# Substitutions in a minibinder against phosphinothricin acetyltransferase

The target is phosphinothricin acetyltransferase from Chloroflexota.

Target sequence: MRIDIVTQADVELYEAFQRLVPQLTDNNPPPSLDDLADLVRDAASTLMIARDADGKIVGALTLSVYRVPTGIRSIIEDVIVDNTARGQGIGEALMKRAIEIAREKGAQNISLTSNPMREAANRLYLRVGFKKRETNAYQMKL

Starting minibinder sequence: GDREYERRLDRLRKEGLRKDLAVFRAKKEVRAAGGPDAEEQLRALKAMSKALSEEMWRKQKELKAEHEREKAAQ

Folding the sequences together gives this model.
């Protein structure tokens, strides 16, 4: 299993997300090749993928690192592990790499949000060092 | 059955890829040309890309729903 930072969008990446995104959500279509190219070019975003022993993309994680008046912050989004590859430490490896990158970029903290029903994912977050925050999350559809 | 569903899904995804590549290449061409309307052209192509993604996803969901109904009728 290998963790790579994505530096270019290609057909392999596109096809991987066609397979992976439906396993994460029913609310959004998988990204176009153009969406992926935009993501890879975005200075604040780091897209990571996990490859199995055969070189197949079996996981992904997006890290955003951004500046605000009080410092540098980071957030993890869209953590996906292929259902066929679960139980192999892929999620943990992606998380640990994201934490390393956030630290290297000077982020003061790294955050995420998670559906409380995702018990295995939530146990992973605690295991790697995240603490549950007591705060409200508000969202408005635009 | 399941094999036929997978073949149809694969065919649909290949159709989506072909169309997606066409839009992607068109955007590269507009960027390279750098004409006075480049920003407007790129916005239009981005809108086309979004519409394509939504259409292909809708078709994939309908294909899956059809497959599930057929299995339930067994």
């Amino acid at each position: 299993m290998r963790i790579d930072i994505v530096t270019q969008a290609d057909v392999e990446l596109y096809e991987a997300f066609q397979r992976l995104v439906p396993q994460l959500t029913d609310n959004n279509p998988p990204p176009s090749l153009d969406d992926l190219a935009d993501l890879v070019r975005d200075a604040a975003s780091t897209l990571m993928i996990a490859r199995d022993a055969d070189g197949k993309i079996v996981g992904a994680l997006t890290l955003s690192v951004y500046r605000v008046p009080t410092g540098i912050r980071s957030i993890i989004e869209d953590v996906i592990v292929d259902n066929t590859a679960r139980g192999q430490g892929i999620g943990e490896a992606l998380m640990k790499r994201a934490i390393e990158i956030a630290r290297e970029k000077g982020a003061q903290n790294i955050s995420l949000t998670s559906n409380p029903m995702r018990e295995a994912a939530n146990r992973l977050y605690l295991r790697v060092g995240f603490k549950k925050r007591e705060t409200n999350a508000y969202q408005m559809k635009l | 059955g399941d094999r036929e569903y997978e073949r149809r899904l694969d065919r649909l995804r290949k159709e989506g890829l072909r169309k997606d590549l066409a839009v992607f290449r068109a955007k590269k061409e507009v960027r390279a040309a750098g004409g006075p309307d480049a920003e407007e052209q790129l916005r239009a192509l981005k809108a086309m890309s979004k519409a394509l993604s939504e259409e292909m996803w809708r078709k994939q969901k309908e294909l899956k729903a059809e497959h599930e109904r057929e299995k339930a009728a067994q």

All structures and effects on binding described here are computed predictions, not laboratory measurements.

Round 1. F24L, in the binder's first helix, is predicted to be severely damaging. Phe24 rests against target Leu33 and Asp34, whereas leucine reaches only Leu33. Contacts shift elsewhere too: binder Lys27 gains a salt bridge to target Asp38, for example, while binder Asp20 loses its packing against target Tyr14. The smaller side chain probably cannot cover the surface that the ring does. The starting design remains the current lead.

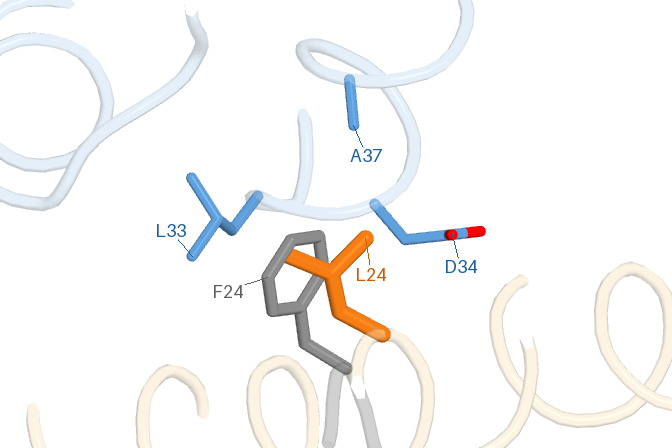
F24L beside target Leu33, Asp34 and Ala37, with the old side chain in gray, the new one in orange and target residues in blue. These views use one predicted model apiece and draw its polar contacts as dashes; the text goes by what most predictions agree on, which may be fewer bonds.

Round 2. At the same position, F24Y is predicted to be tolerated, with essentially no change. Tyrosine lies against target Leu33 and Asp34 just as phenylalanine does, which suggests that the ring does the work and the hydroxyl adds little. The current lead keeps Phe24.

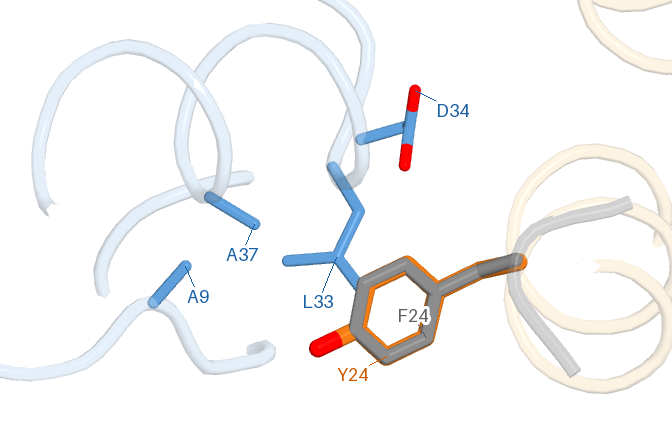
F24Y with target Leu33, Asp34 and Ala37.

Round 3. The prediction for W57S, in the second helix, is severely damaging. Trp57 spreads across a target loop, touching Asp26, Asn27, Asn28, Pro29 and Pro30. With serine, the binder cannot be placed reliably on the target, so its contacts are unknown. The broad indole is probably an anchor that a small polar group cannot replace, and it is retained.

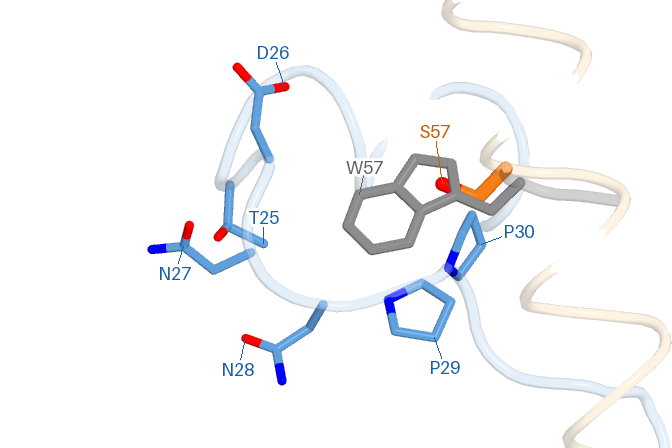
W57S and the target segment from Thr25 to Pro30.

Round 4. G16Q is predicted to be highly damaging. Gly16, in the first helix, only grazes target Tyr14, and the glutamine variant yields no trustworthy arrangement of the complex. One possible reading is that the helix approaches the target too closely here to accommodate a long side chain. Glycine stays.

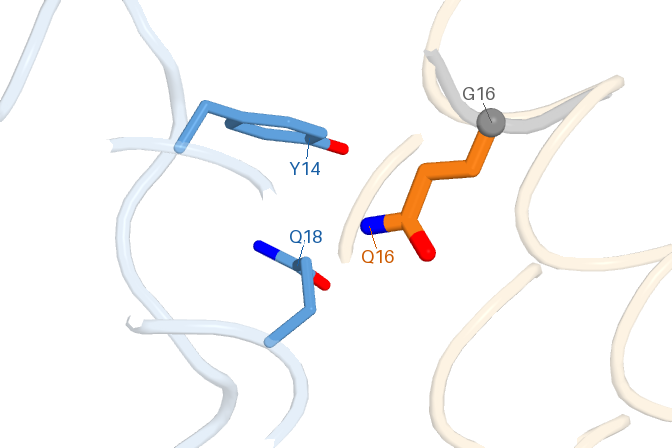
G16Q near target Tyr14 and Gln18.

Round 5. Substitution F24D is predicted to be very damaging. The ring that covers target Leu33 and Asp34 is removed, and no dependable binding geometry emerges. A carboxylate is likely a poor partner for both residues, since it offers little nonpolar surface to the leucine and repels the aspartate. The current lead is unchanged.

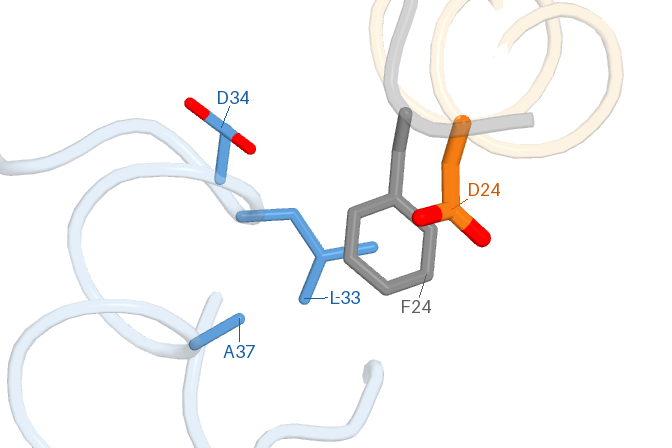
F24D alongside target Leu33, Asp34 and Ala37.

Round 6. S53Q, in the second helix, is predicted to be advantageous. Serine simply sits against target Pro29. Glutamine keeps that contact and adds hydrogen bonds to the backbone of target Pro30 and to target Asp35, although binder Ser49 loses its hydrogen bond to target Ser32. The longer side chain seems to carry its amide to polar partners beyond the reach of serine. This variant becomes the current lead.

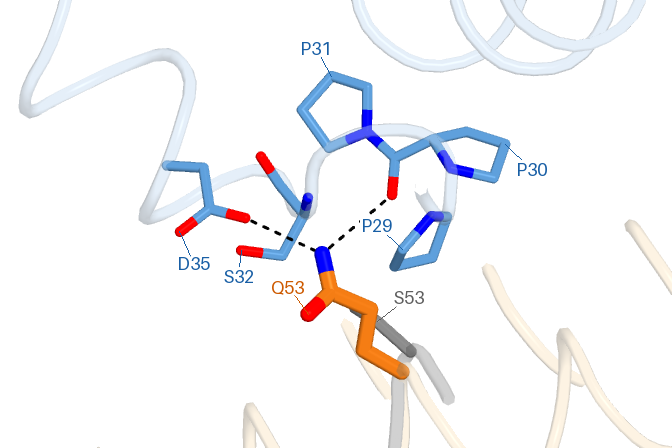
S53Q with target Pro29, Pro30, Pro31, Ser32 and Asp35.

Round 7. Made alongside Gln53, F24Y is predicted to be tolerated, with no appreciable gain or loss. In the current lead Phe24 touches target Ala37 as well as Leu33 and Asp34, and tyrosine meets the same residues. The two rings appear interchangeable on this patch, and the substitution is not carried forward.

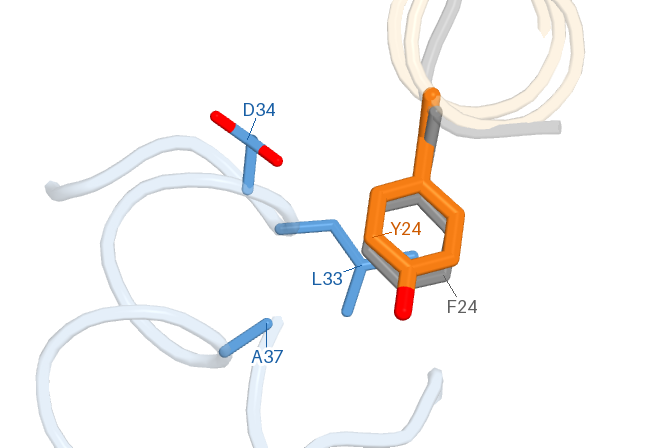
F24Y next to target Leu33, Asp34 and Ala37.

Round 8. D20M, in the first helix, is predicted to be strongly damaging. Asp20 fits against target Tyr14 and Ser32 and forms a hydrogen bond with the backbone of target Leu33. Methionine touches all of these but lacks the bond. Binder Lys46 and Gln53 find new polar partners, while Arg13, Phe24 and Gln53 each lose some packing. The backbone bond may therefore hold the helix in register in a way that nonpolar contact cannot. Asp20 is kept.

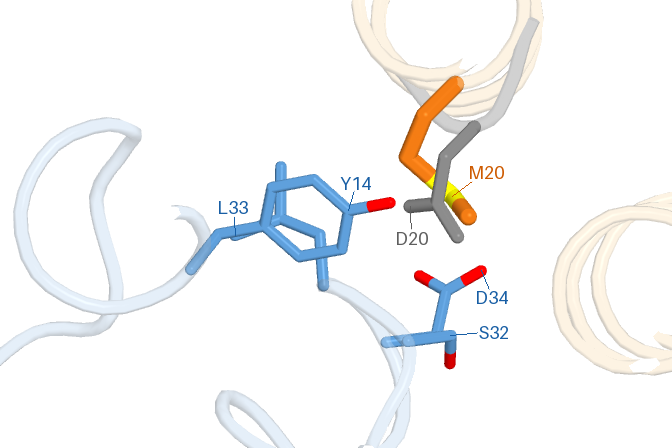
D20M among target Tyr14, Ser32, Leu33 and Asp34.

Round 9. The charge reversal R13E is predicted to be severely damaging. From the first helix, Arg13 lies along target Gln18 and donates a hydrogen bond to its backbone. Glutamate makes no lasting contact with the target, and binder Asp20 and Phe24 lose their packing against target Tyr14 and Asp34, respectively. A likely cause is that the shorter, acidic side chain cannot donate to a backbone carbonyl. The current lead retains arginine.

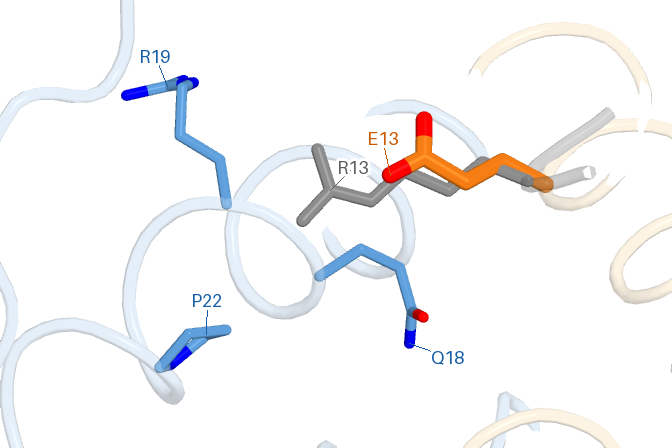
R13E with target Gln18, Arg19 and Pro22.

Round 10. An advantageous effect is predicted for E54M, in the second helix. Both glutamate and methionine merely brush target Pro29, so the local contacts do not explain the gain. Farther along the helix, binder Lys64 acquires a salt bridge to target Asp26. Removing a negative charge near an acidic target surface may help, though this is conjecture. Met54 joins Gln53 in the current lead.

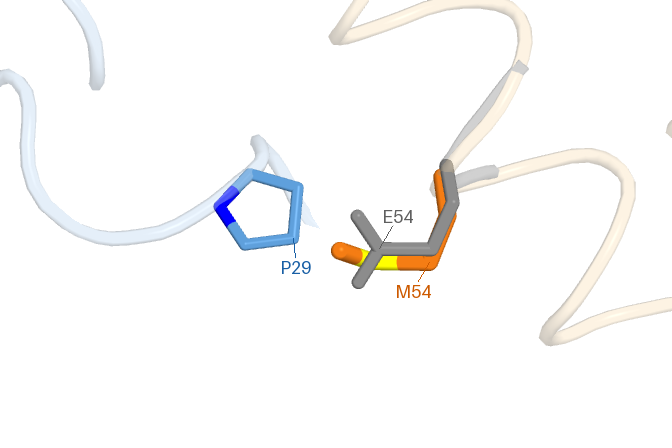
E54M near target Pro29.

Round 11. L17R is predicted to be damaging. Leu17, in the first helix, nestles against Val11, Tyr14 and Glu15 on a target helix. Arginine preserves these contacts and adds a salt bridge to Glu15, but binder Arg13 no longer packs against target Gln18. The new ion pair apparently does not compensate for putting a flexible, charged side chain on a partly nonpolar patch. Leucine stays.

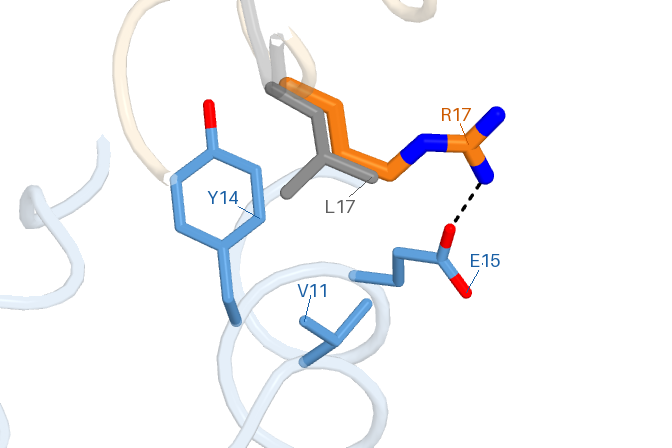
L17R beside target Val11, Tyr14 and Glu15.

Round 12. With Gln53 and Met54 both present, F24Y is predicted to be tolerated and effectively neutral. Either ring covers target Leu33, Asp34 and Ala37, and the hydroxyl again gains no hydrogen bond to the target. The current lead continues with phenylalanine.

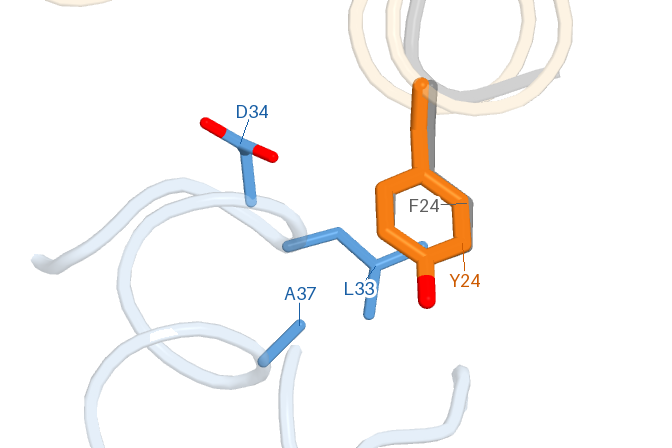
F24Y and the neighbouring target residues Leu33, Asp34 and Ala37.

Round 13. H67N, toward the end of the second helix, is predicted to be tolerated, leaving the design about where it was. Neither histidine nor asparagine makes persistent contact with the target, so the position probably contributes little to recognition. The substitution is not adopted.

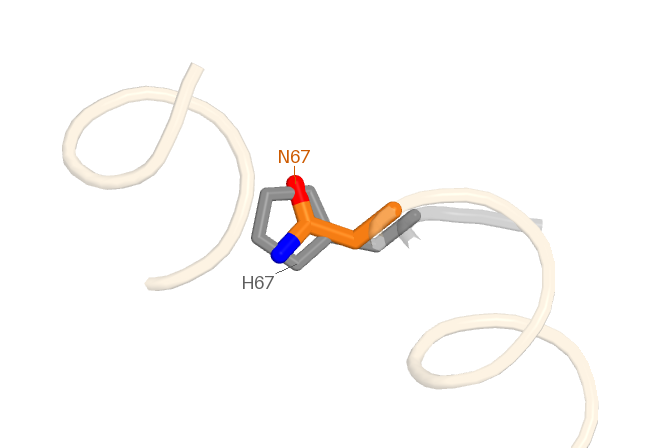
H67N, with no target residue close enough to be drawn.

Round 14. In the first helix, K27M is predicted to be advantageous. Lys27 leans on target Asp34 and forms a salt bridge with it. Methionine maintains the packing, and binder Arg31, one helical turn away, now supplies a salt bridge to Asp34. The benefit may come from this division of labour, with an uncharged side chain providing close contact and its neighbour balancing the charge. Met27 is carried into the current lead.

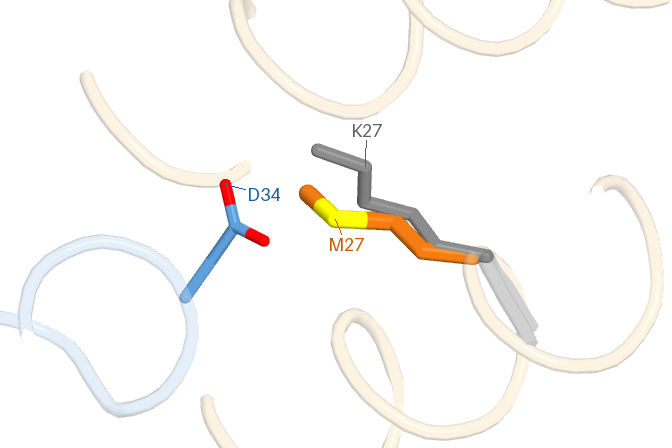
K27M beside target Asp34.

Round 15. The isomeric substitution L17I is predicted to be damaging. Isoleucine still meets target Tyr14 and Glu15 but loses leucine's contact with Val11. Binder Leu21 also parts from target Leu33, while binder Ser49 regains its hydrogen bond to target Ser32. Taken with L17R, this suggests that the site favors both the nonpolar character and the shape of leucine, which branches farther from the backbone. Leu17 is retained.

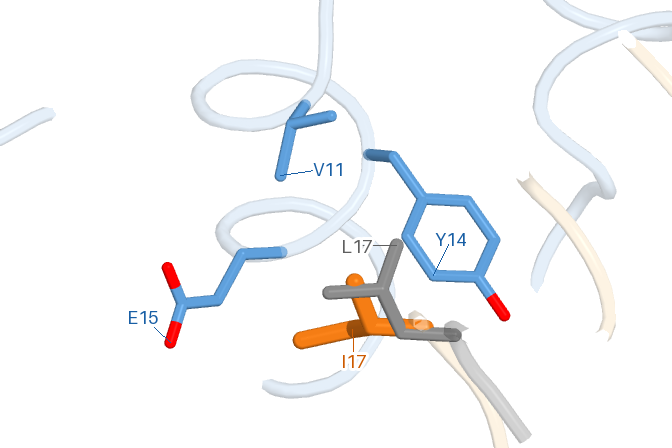
L17I with target Val11, Tyr14 and Glu15.

Round 16. Q53Y is predicted to be highly damaging. Tyrosine stretches along target Pro29, Pro30, Pro31 and Ser32 and keeps a hydrogen bond to the Pro30 backbone, but glutamine's bond to target Asp35 is gone. The wider packing seems not to offset that loss, and a bulky, rigid ring may also be harder to fit here than serine or glutamine. The current lead keeps Gln53.

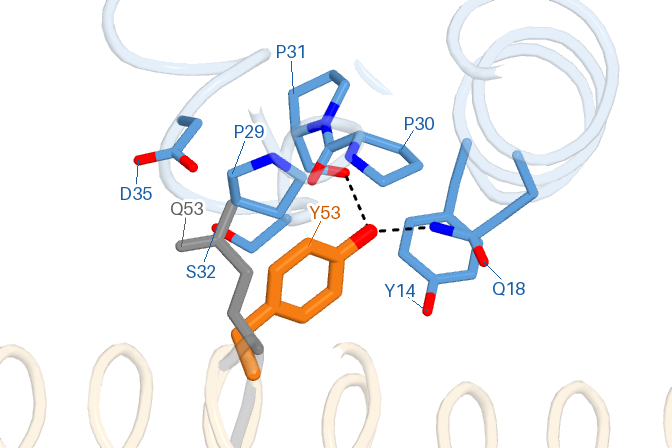
Q53Y with target Tyr14, Gln18, Pro29 to Ser32, and Asp35.

Round 17. For S49H, in the second helix, the predicted effect is damaging. Ser49 makes only glancing contact with target Ser32 in the current lead, whereas histidine presses against both Ser32 and Asp34. These added contacts do not account for the decline, although the imidazole may crowd a space better suited to a small residue. Serine stays.

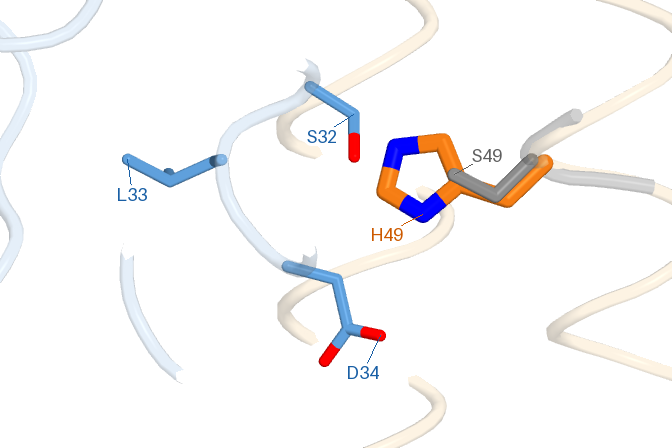
S49H near target Ser32, Leu33 and Asp34.

The best design overall combines S53Q, E54M and K27M. Together they are predicted to be strongly advantageous relative to the starting design, and the interface is modelled with confidence.

Final minibinder sequence: GDREYERRLDRLRKEGLRKDLAVFRAMKEVRAAGGPDAEEQLRALKAMSKALQMEMWRKQKELKAEHEREKAAQ

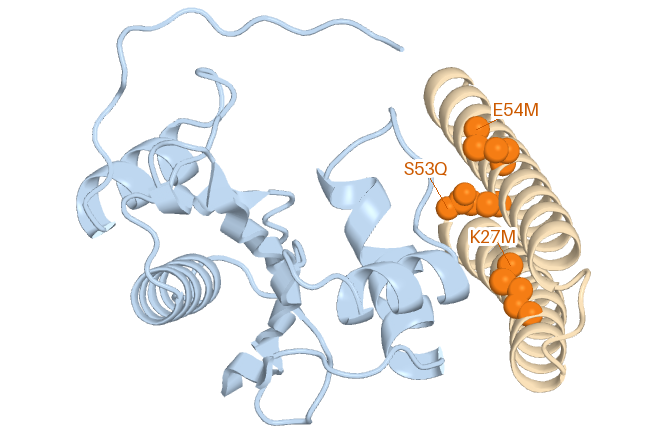
The whole final complex, with the target in pale blue, the binder in pale orange and the side chains that differ from the start as orange spheres.

Against this target, the predictions favor a binder whose first helix alternates polar anchors with well-fitted nonpolar side chains. Binder Arg13 and Asp20 form hydrogen bonds with the target backbone at Gln18 and Leu33, respectively. Leucine is preferred at binder position 17, against target Val11, Tyr14 and Glu15. Position 24 calls for an aromatic ring, either phenylalanine or tyrosine, over target Leu33, Asp34 and Ala37. Methionine is favored over lysine at position 27, and the nearby acids still have partners: binder Arg31 pairs with target Asp34, and binder Lys46 with target Asp34 and Asp38.

On the second helix, the predictions favor tryptophan at position 57, lying across the target loop from Asn27 to Pro29, and glutamine at position 53, linking the target's Pro30 backbone and Asp35. Methionine is preferred to glutamate at position 54, for reasons that remain uncertain.

The changes they disfavor are removing the ring at binder position 24 or 57, giving up the backbone hydrogen bonds made from positions 13 and 20, and exchanging Leu17 for a charged or differently branched residue. Added bulk also calls for caution, as with glutamine at 16, histidine at 49 and tyrosine at 53. A side chain that touches more of this target is not necessarily predicted to bind it better, and the favored residues appear to be those that match its shape and reach its particular polar groups.